# Substitutions in a minibinder against a Frankiaceae phosphatase domain protein

The starting design was a 63-residue minibinder that laid four strands and their loops across a helical patch of its target, a PPM-type phosphatase domain-containing protein from Frankiaceae.

Target sequence: MTPLPATATSARPATSARPATASPAPSQPAPPPAPKPTPMPSGAAVVLAATAHSVARLGRSPAENEDSCAIRPELGRFAVADGASTSARPEVWSRLLVDAYAHDGLDPLAPDVLRALRERWWAQVSRPGLPWFARAKLQSGADASFLGLSVDVANQSWTATCVGDSCVFHLRDGETRSVGPVGRSSDFTRFAELVGSHGPSAPEPTLLTGELRPGDVLVLATDALARLLLHAAETRGRMPSPCWLAQTAGRFSRAVAAYRHHGYLADDDTTICVVQA

Starting binder: MLTRAEVKALLANYEVRSAPSPNSPGGRVLFVLIDDYIFLIVDVDADGRIVDWFNPDDDDLRR

Binder positions run to 63, and all target residues named here are numbered above 200. The binder's F31, I38 and I41 gathered around the target's A258, while its acidic residues faced R236, R238, R251 and R254. However plausible, all structures and binding effects here were computed, not measured.

Each round was compared with the parent sequence, the best design up to that point.

## Round 1: A19M+I38V

A19 rested against H261, and I38 against A258, Y259 and H262. In the prediction, this mutant looked like a large step backward. It had no reliable placement on the target, so contacts could not explain the loss.

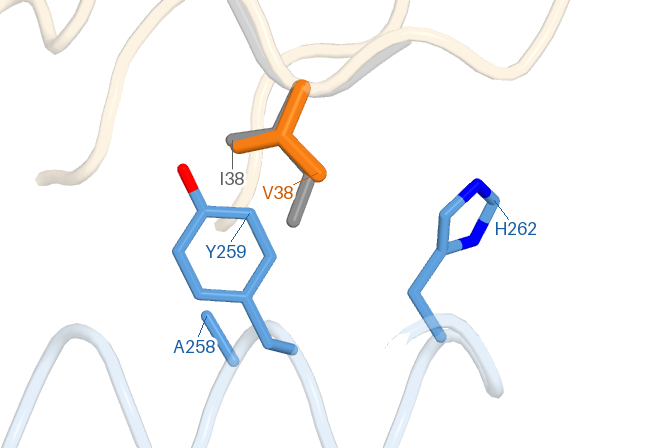
I38V overlaid on the earlier pose near A258, Y259 and H262, with the old side chain gray, the new one orange and target residues blue. Dashes in these pictures mark polar contacts in a single prediction; the description keeps to bonds found in a majority of the models.

## Round 2: V29H+D36M+D59L

V29 touched R254, D36 hydrogen-bonded to H262 and Y264, and D59 formed a salt bridge with R238. Together, the substitutions were a major setback for predicted binding. The complex was uncertain, though removing acids opposite a basic surface may have contributed.

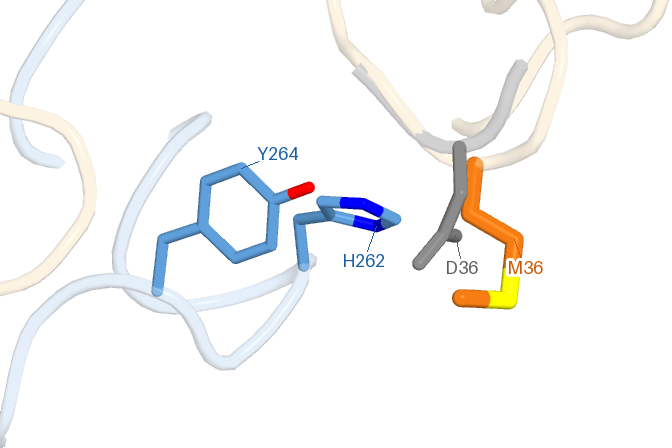
D36M overlaid on the earlier pose beside H262 and Y264.

## Round 3: R17S+I41Y+W53D

I41 sat against A255 and A258, while R17 only grazed H262 and W53 grazed R251. The computed verdict was strongly detrimental. No dependable pose emerged; tyrosine may have been too bulky against the target helix, but it was not tested alone.

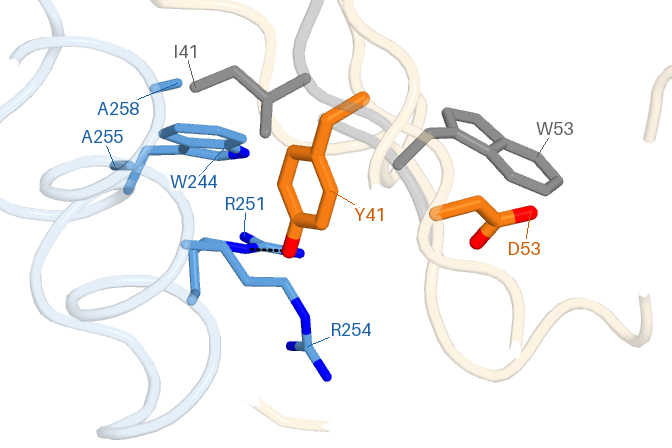
I41Y and W53D with the target's W244, R251, R254, A255 and A258.

## Round 4: I38R

I38, on the third strand, nestled among A258, Y259 and H262. Modelled binding fell sharply relative to the parent sequence. The variant found no convincing pose, suggesting that a long, charged side chain suited this largely nonpolar spot poorly.

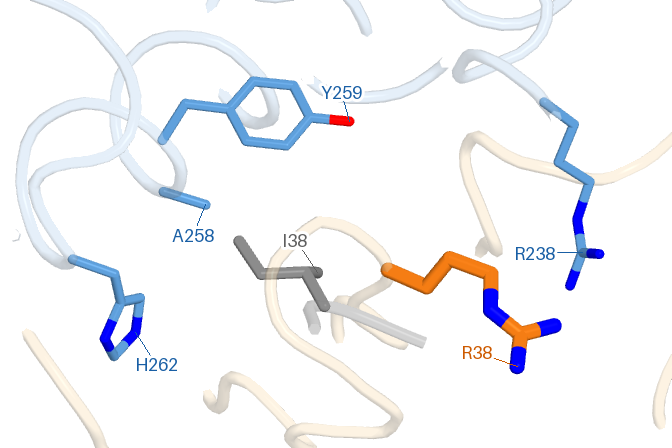
I38R with the target's R238, A258, Y259 and H262.

## Round 5: F54D+D58I

F54 lay against R251, and D58 shared a backbone hydrogen bond with W244. The mutant looked far worse in the model. Its placement was unresolved, and lost aromatic packing along the arginine was only one possible cause.

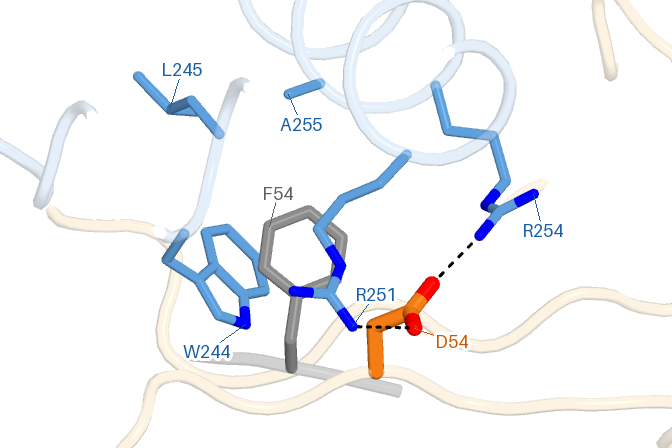
F54D with the target's W244, L245, R251, R254 and A255.

## Round 6: N23T+D43I+D57Q

N23 hydrogen-bonded to S253 and R254, D43 paired with R254, and D57 paired with R236 while making a backbone hydrogen bond to R238. These substitutions set predicted binding back severely. No trustworthy complex formed, perhaps because the arginines lost their acidic partners.

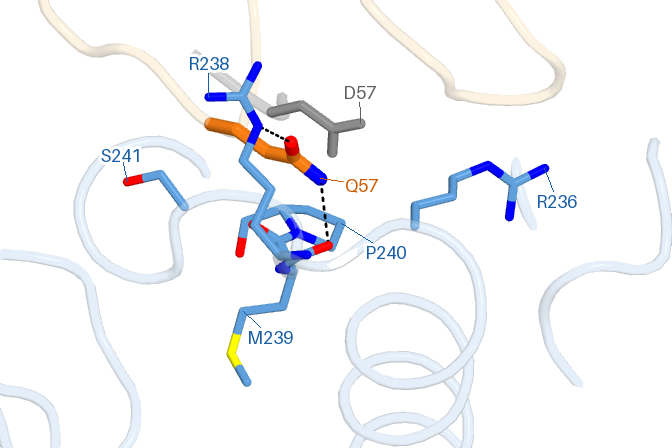
D57Q beside the target's R236 and R238 through S241.

## Round 7: P22S+L33T+L61F

P22 touched S253, R254 and A257, L33 touched H262, and L61 touched W244. The prediction judged the variant highly detrimental. Without a credible pose, the contacts offered no explanation.

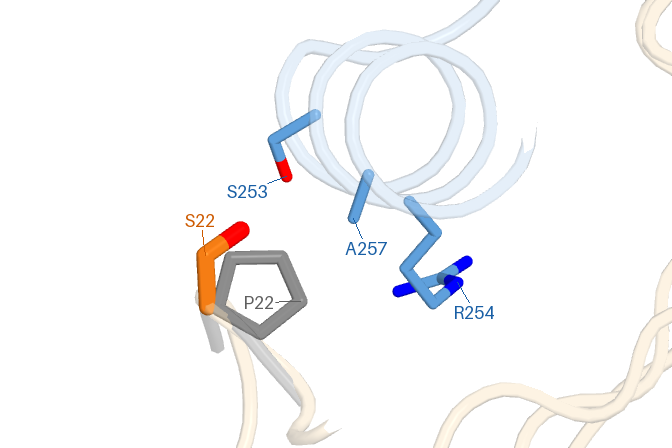
P22S overlaid on the earlier pose near S253, R254 and A257.

## Round 8: N55R+R62P

Neither N55, on the fourth strand, nor R62, in the tail, had a consistent target contact. Modelled binding rose sharply, and this variant became the parent sequence. P62 settled against C243, W244 and Q247, while R55 only brushed W244. Proline restricts the backbone and may have steadied the tail there, but neither substitution was tested separately.

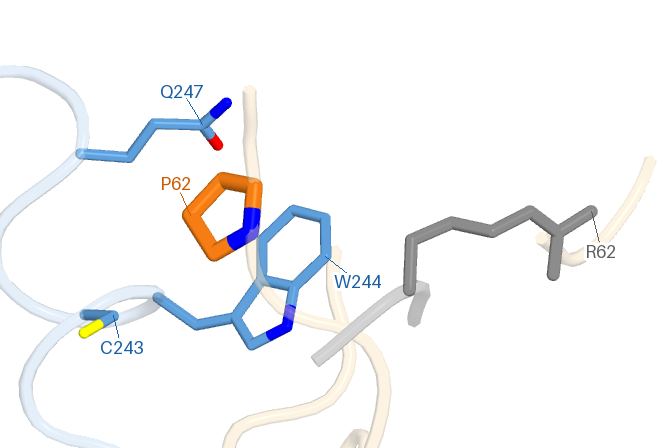
R62P near C243, W244 and Q247, with the old binder overlaid on the new pose.

## Round 9: P56V

P56, in the loop after the fourth strand, made a backbone-to-backbone hydrogen bond with S241. The mutant looked like an improvement in the prediction and was carried forward. V56 kept that bond and added packing against L245. This hydrophobic contact probably outweighed the loss of D36's backbone bond to Y264 and F54's contact with W244.

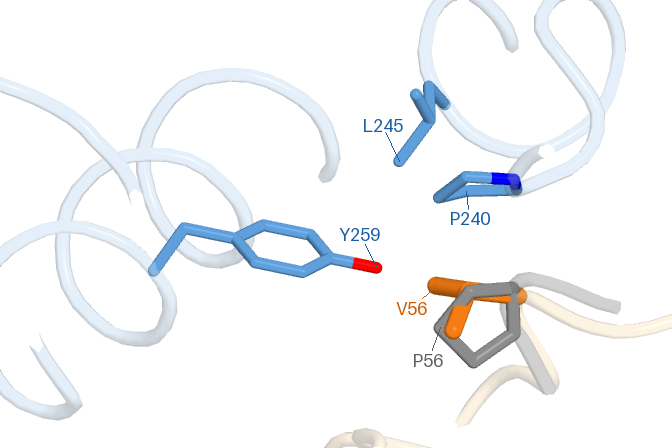
P56V with the target's P240, L245 and Y259.

## Round 10: L33I+I38E

L33 leaned on H262, which I38 also touched along with A258 and Y259. The pair was a large setback for expected binding. No reliable pose remained. The cost of burying a charge at position 38 would fit round 4, although L33I may also have mattered.

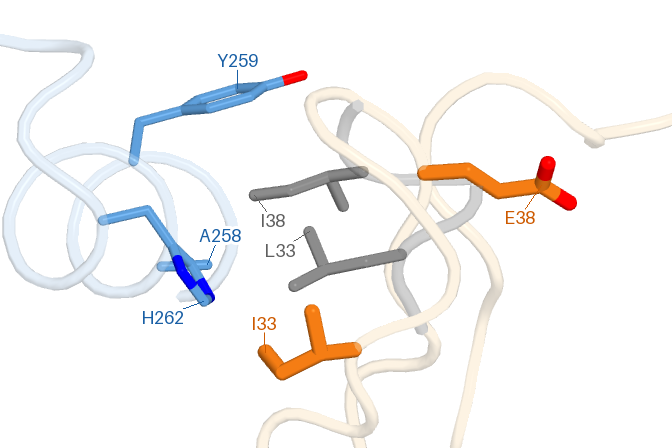
I38E and L33I with the target's A258, Y259 and H262.

## Round 11: D35R+D52E+F54E

D35 grazed R236, D52 formed salt bridges with R251 and R254, and F54 covered R251 and A255. The computed verdict was heavily unfavorable. The geometry was uncertain; as in round 5, an acid had replaced the ring at position 54, but again alongside other changes.

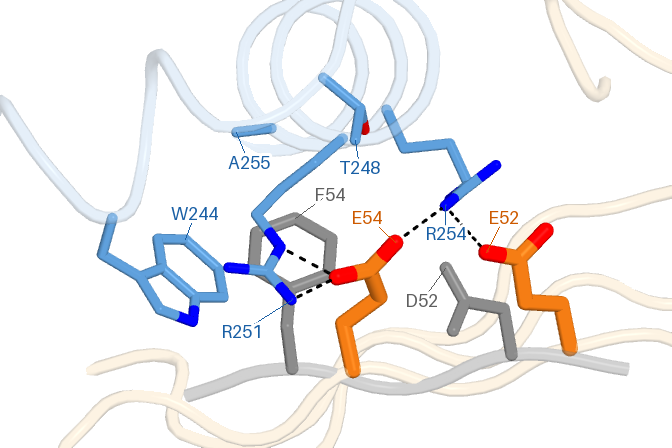
F54E and D52E with the target's W244, T248, R251, R254 and A255.

## Round 12: I38V

I38 still contacted A258, Y259 and H262, and this time valine came alone. Predicted binding dropped far below the parent sequence. V38 retained Y259 and H262 but no longer reached A258. Valine is only one carbon smaller, so the site apparently required a close fit as well as hydrophobicity.

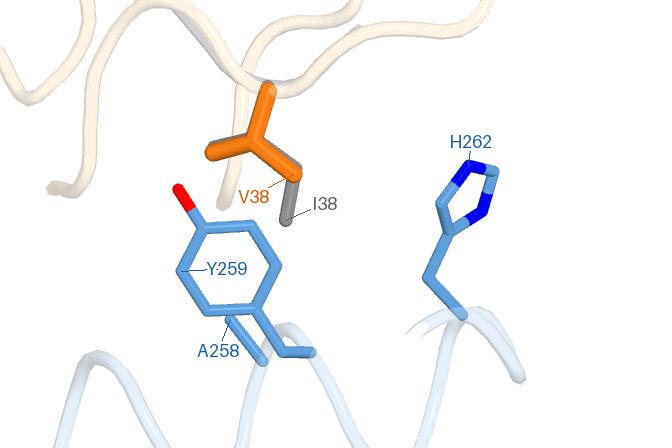
I38V with the target's A258, Y259 and H262.

## Round 13: F54L+D57V

F54 lay on R251 and A255, and D57 now paired with R238. The modelled mutant looked like a long step backward. It could not be placed reliably, leaving open whether the missing ring, the missing charge or both were responsible.

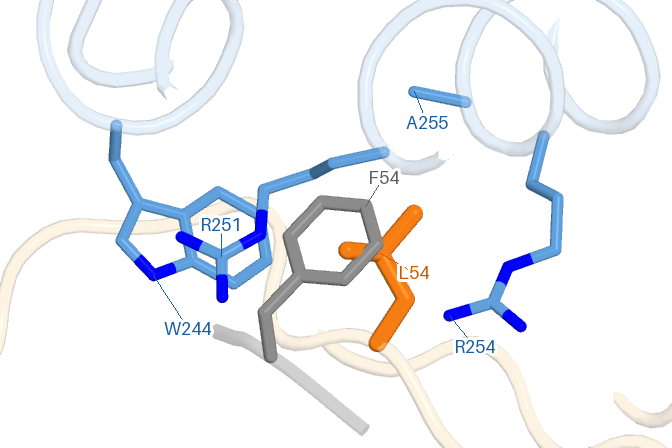
F54L with the target's W244, R251, R254 and A255.

## Round 14: Y37P

Y37, on the third strand, rested against R236. Introducing proline was a major setback for predicted binding. The binder shifted, with P37 touching A232, R236 and Y264 and making a backbone hydrogen bond to Y259. Other contacts appeared, but S18 lost its backbone bond to H261 and F31 left H262. Proline lacks a backbone NH and may have distorted the strand.

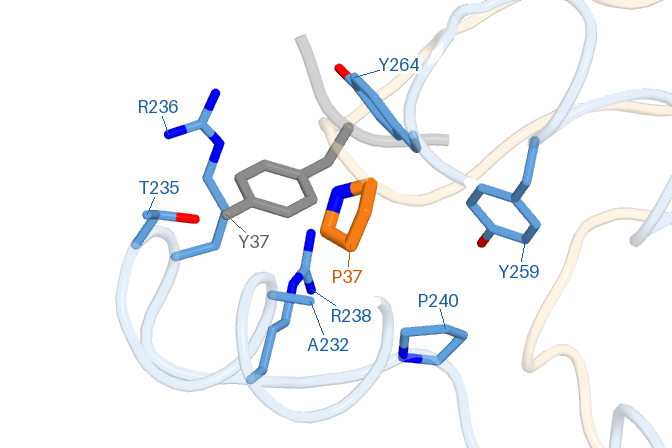
Y37P amid target residues including A232, R236, Y259 and Y264.

## Round 15: S24T+D43E+V51L

D43 lay against R254 in a salt bridge, whereas S24 and V51 had no lasting target contacts. The computed verdict was beneficial, and all three substitutions joined the parent sequence. E43 kept the same interactions, T24 and L51 stayed off the target, and D57 gained packing against R238. Glutamate's longer reach may have helped, but the contacts did not single out a cause.

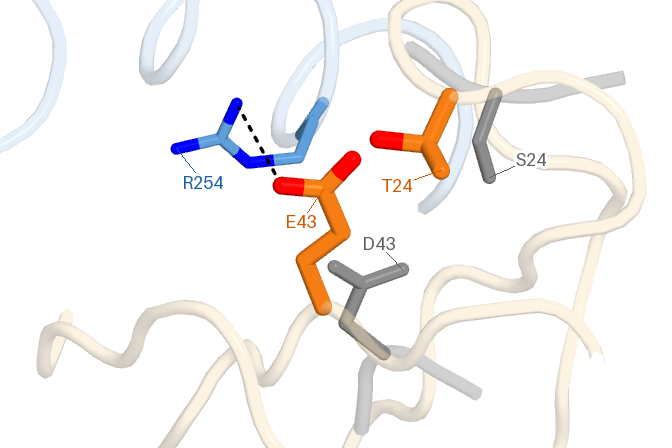
D43E and S24T with the target's R254.

## Round 16: D35E

The loop residue D35 made only glancing contact with R236. Modelled binding moved neither clearly up nor down, and the parent sequence was retained. E35 held no stable contact, and D57 lost its packing against R238. Either acid seemed acceptable at this peripheral position.

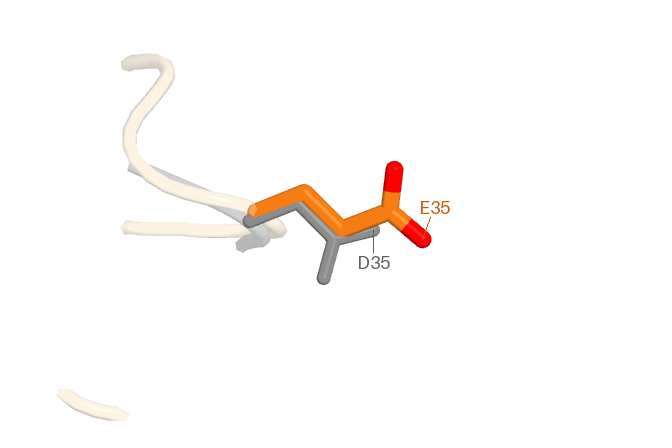
D35E, with no target residue close enough to be drawn.

## Round 17: W53Q+R55L+D58W

W53 had a backbone hydrogen bond with R251, while R55 and D58 skimmed W244. The mutant looked much poorer in the prediction. Q53 lost the bond, L55 still skimmed W244, and W58 lay across R236, R238, M239 and P240. The binder moved, pulling P22 off S253 and R254. The bulky tryptophan may have favored this displacement, though its effect was not isolated.

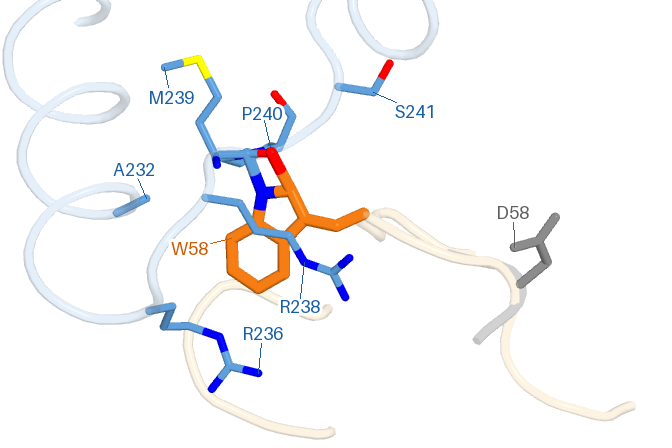
D58W near R236, R238, M239 and P240, with the old binder overlaid on the new pose.

## Round 18: D36V

D36, in the loop before the third strand, hydrogen-bonded to H262 and Y264. Valine there was a severe setback for predicted binding. In a shifted pose, V36 instead met R236 through packing and a backbone hydrogen bond, while S18 and P22 lost contacts. Valine's side chain, like methionine's in round 2, could not replace aspartate's hydrogen bonds, which probably helped position the binder.

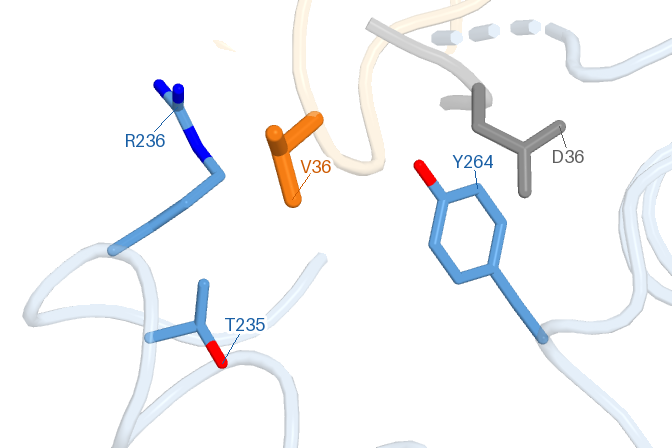
D36V near T235, R236 and Y264, with the old binder overlaid on the new pose.

## What the predictions favor against this target

The best design carried S24T+D43E+V51L+N55R+P56V+R62P. Its predicted binding ranked far above the start, with a confidently modelled interface.

Final binder: MLTRAEVKALLANYEVRSAPSPNTPGGRVLFVLIDDYIFLIVEVDADGRILDWFRVDDDDLPR

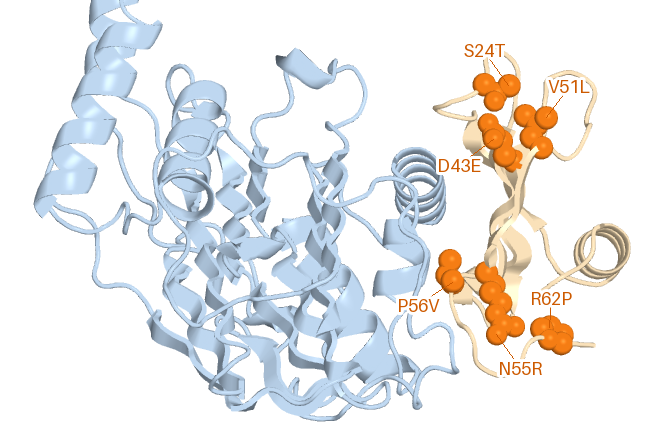
The final complex, with the target pale blue, the binder pale orange and side chains that differ from the start as orange spheres.

The predictions favor a closely fitted nonpolar center over the target's A255, A258, Y259 and H262. The clearest preference is for isoleucine at binder position 38, with F31, L33, I41 and F54 completing the surface. At its edges, they favor a hydrogen-bonding aspartate at 36 and valine at 56, next to the target's L245.

They also favor acids facing the target's arginines: E43 with R254, D52 with R251 and R254, and D57 and D59 with R238. Support for these, and for the ring at 54, comes from contacts and combined substitutions. N55R+R62P is favored as a pair, although P62 was not among the final design's steady contacts.

The changes to avoid are charge or a shorter side chain at 38, proline at 37 and a nonpolar residue at 36. New contacts alone were not enough, since the variants that gained them by shifting the binder were all predicted to bind far worse.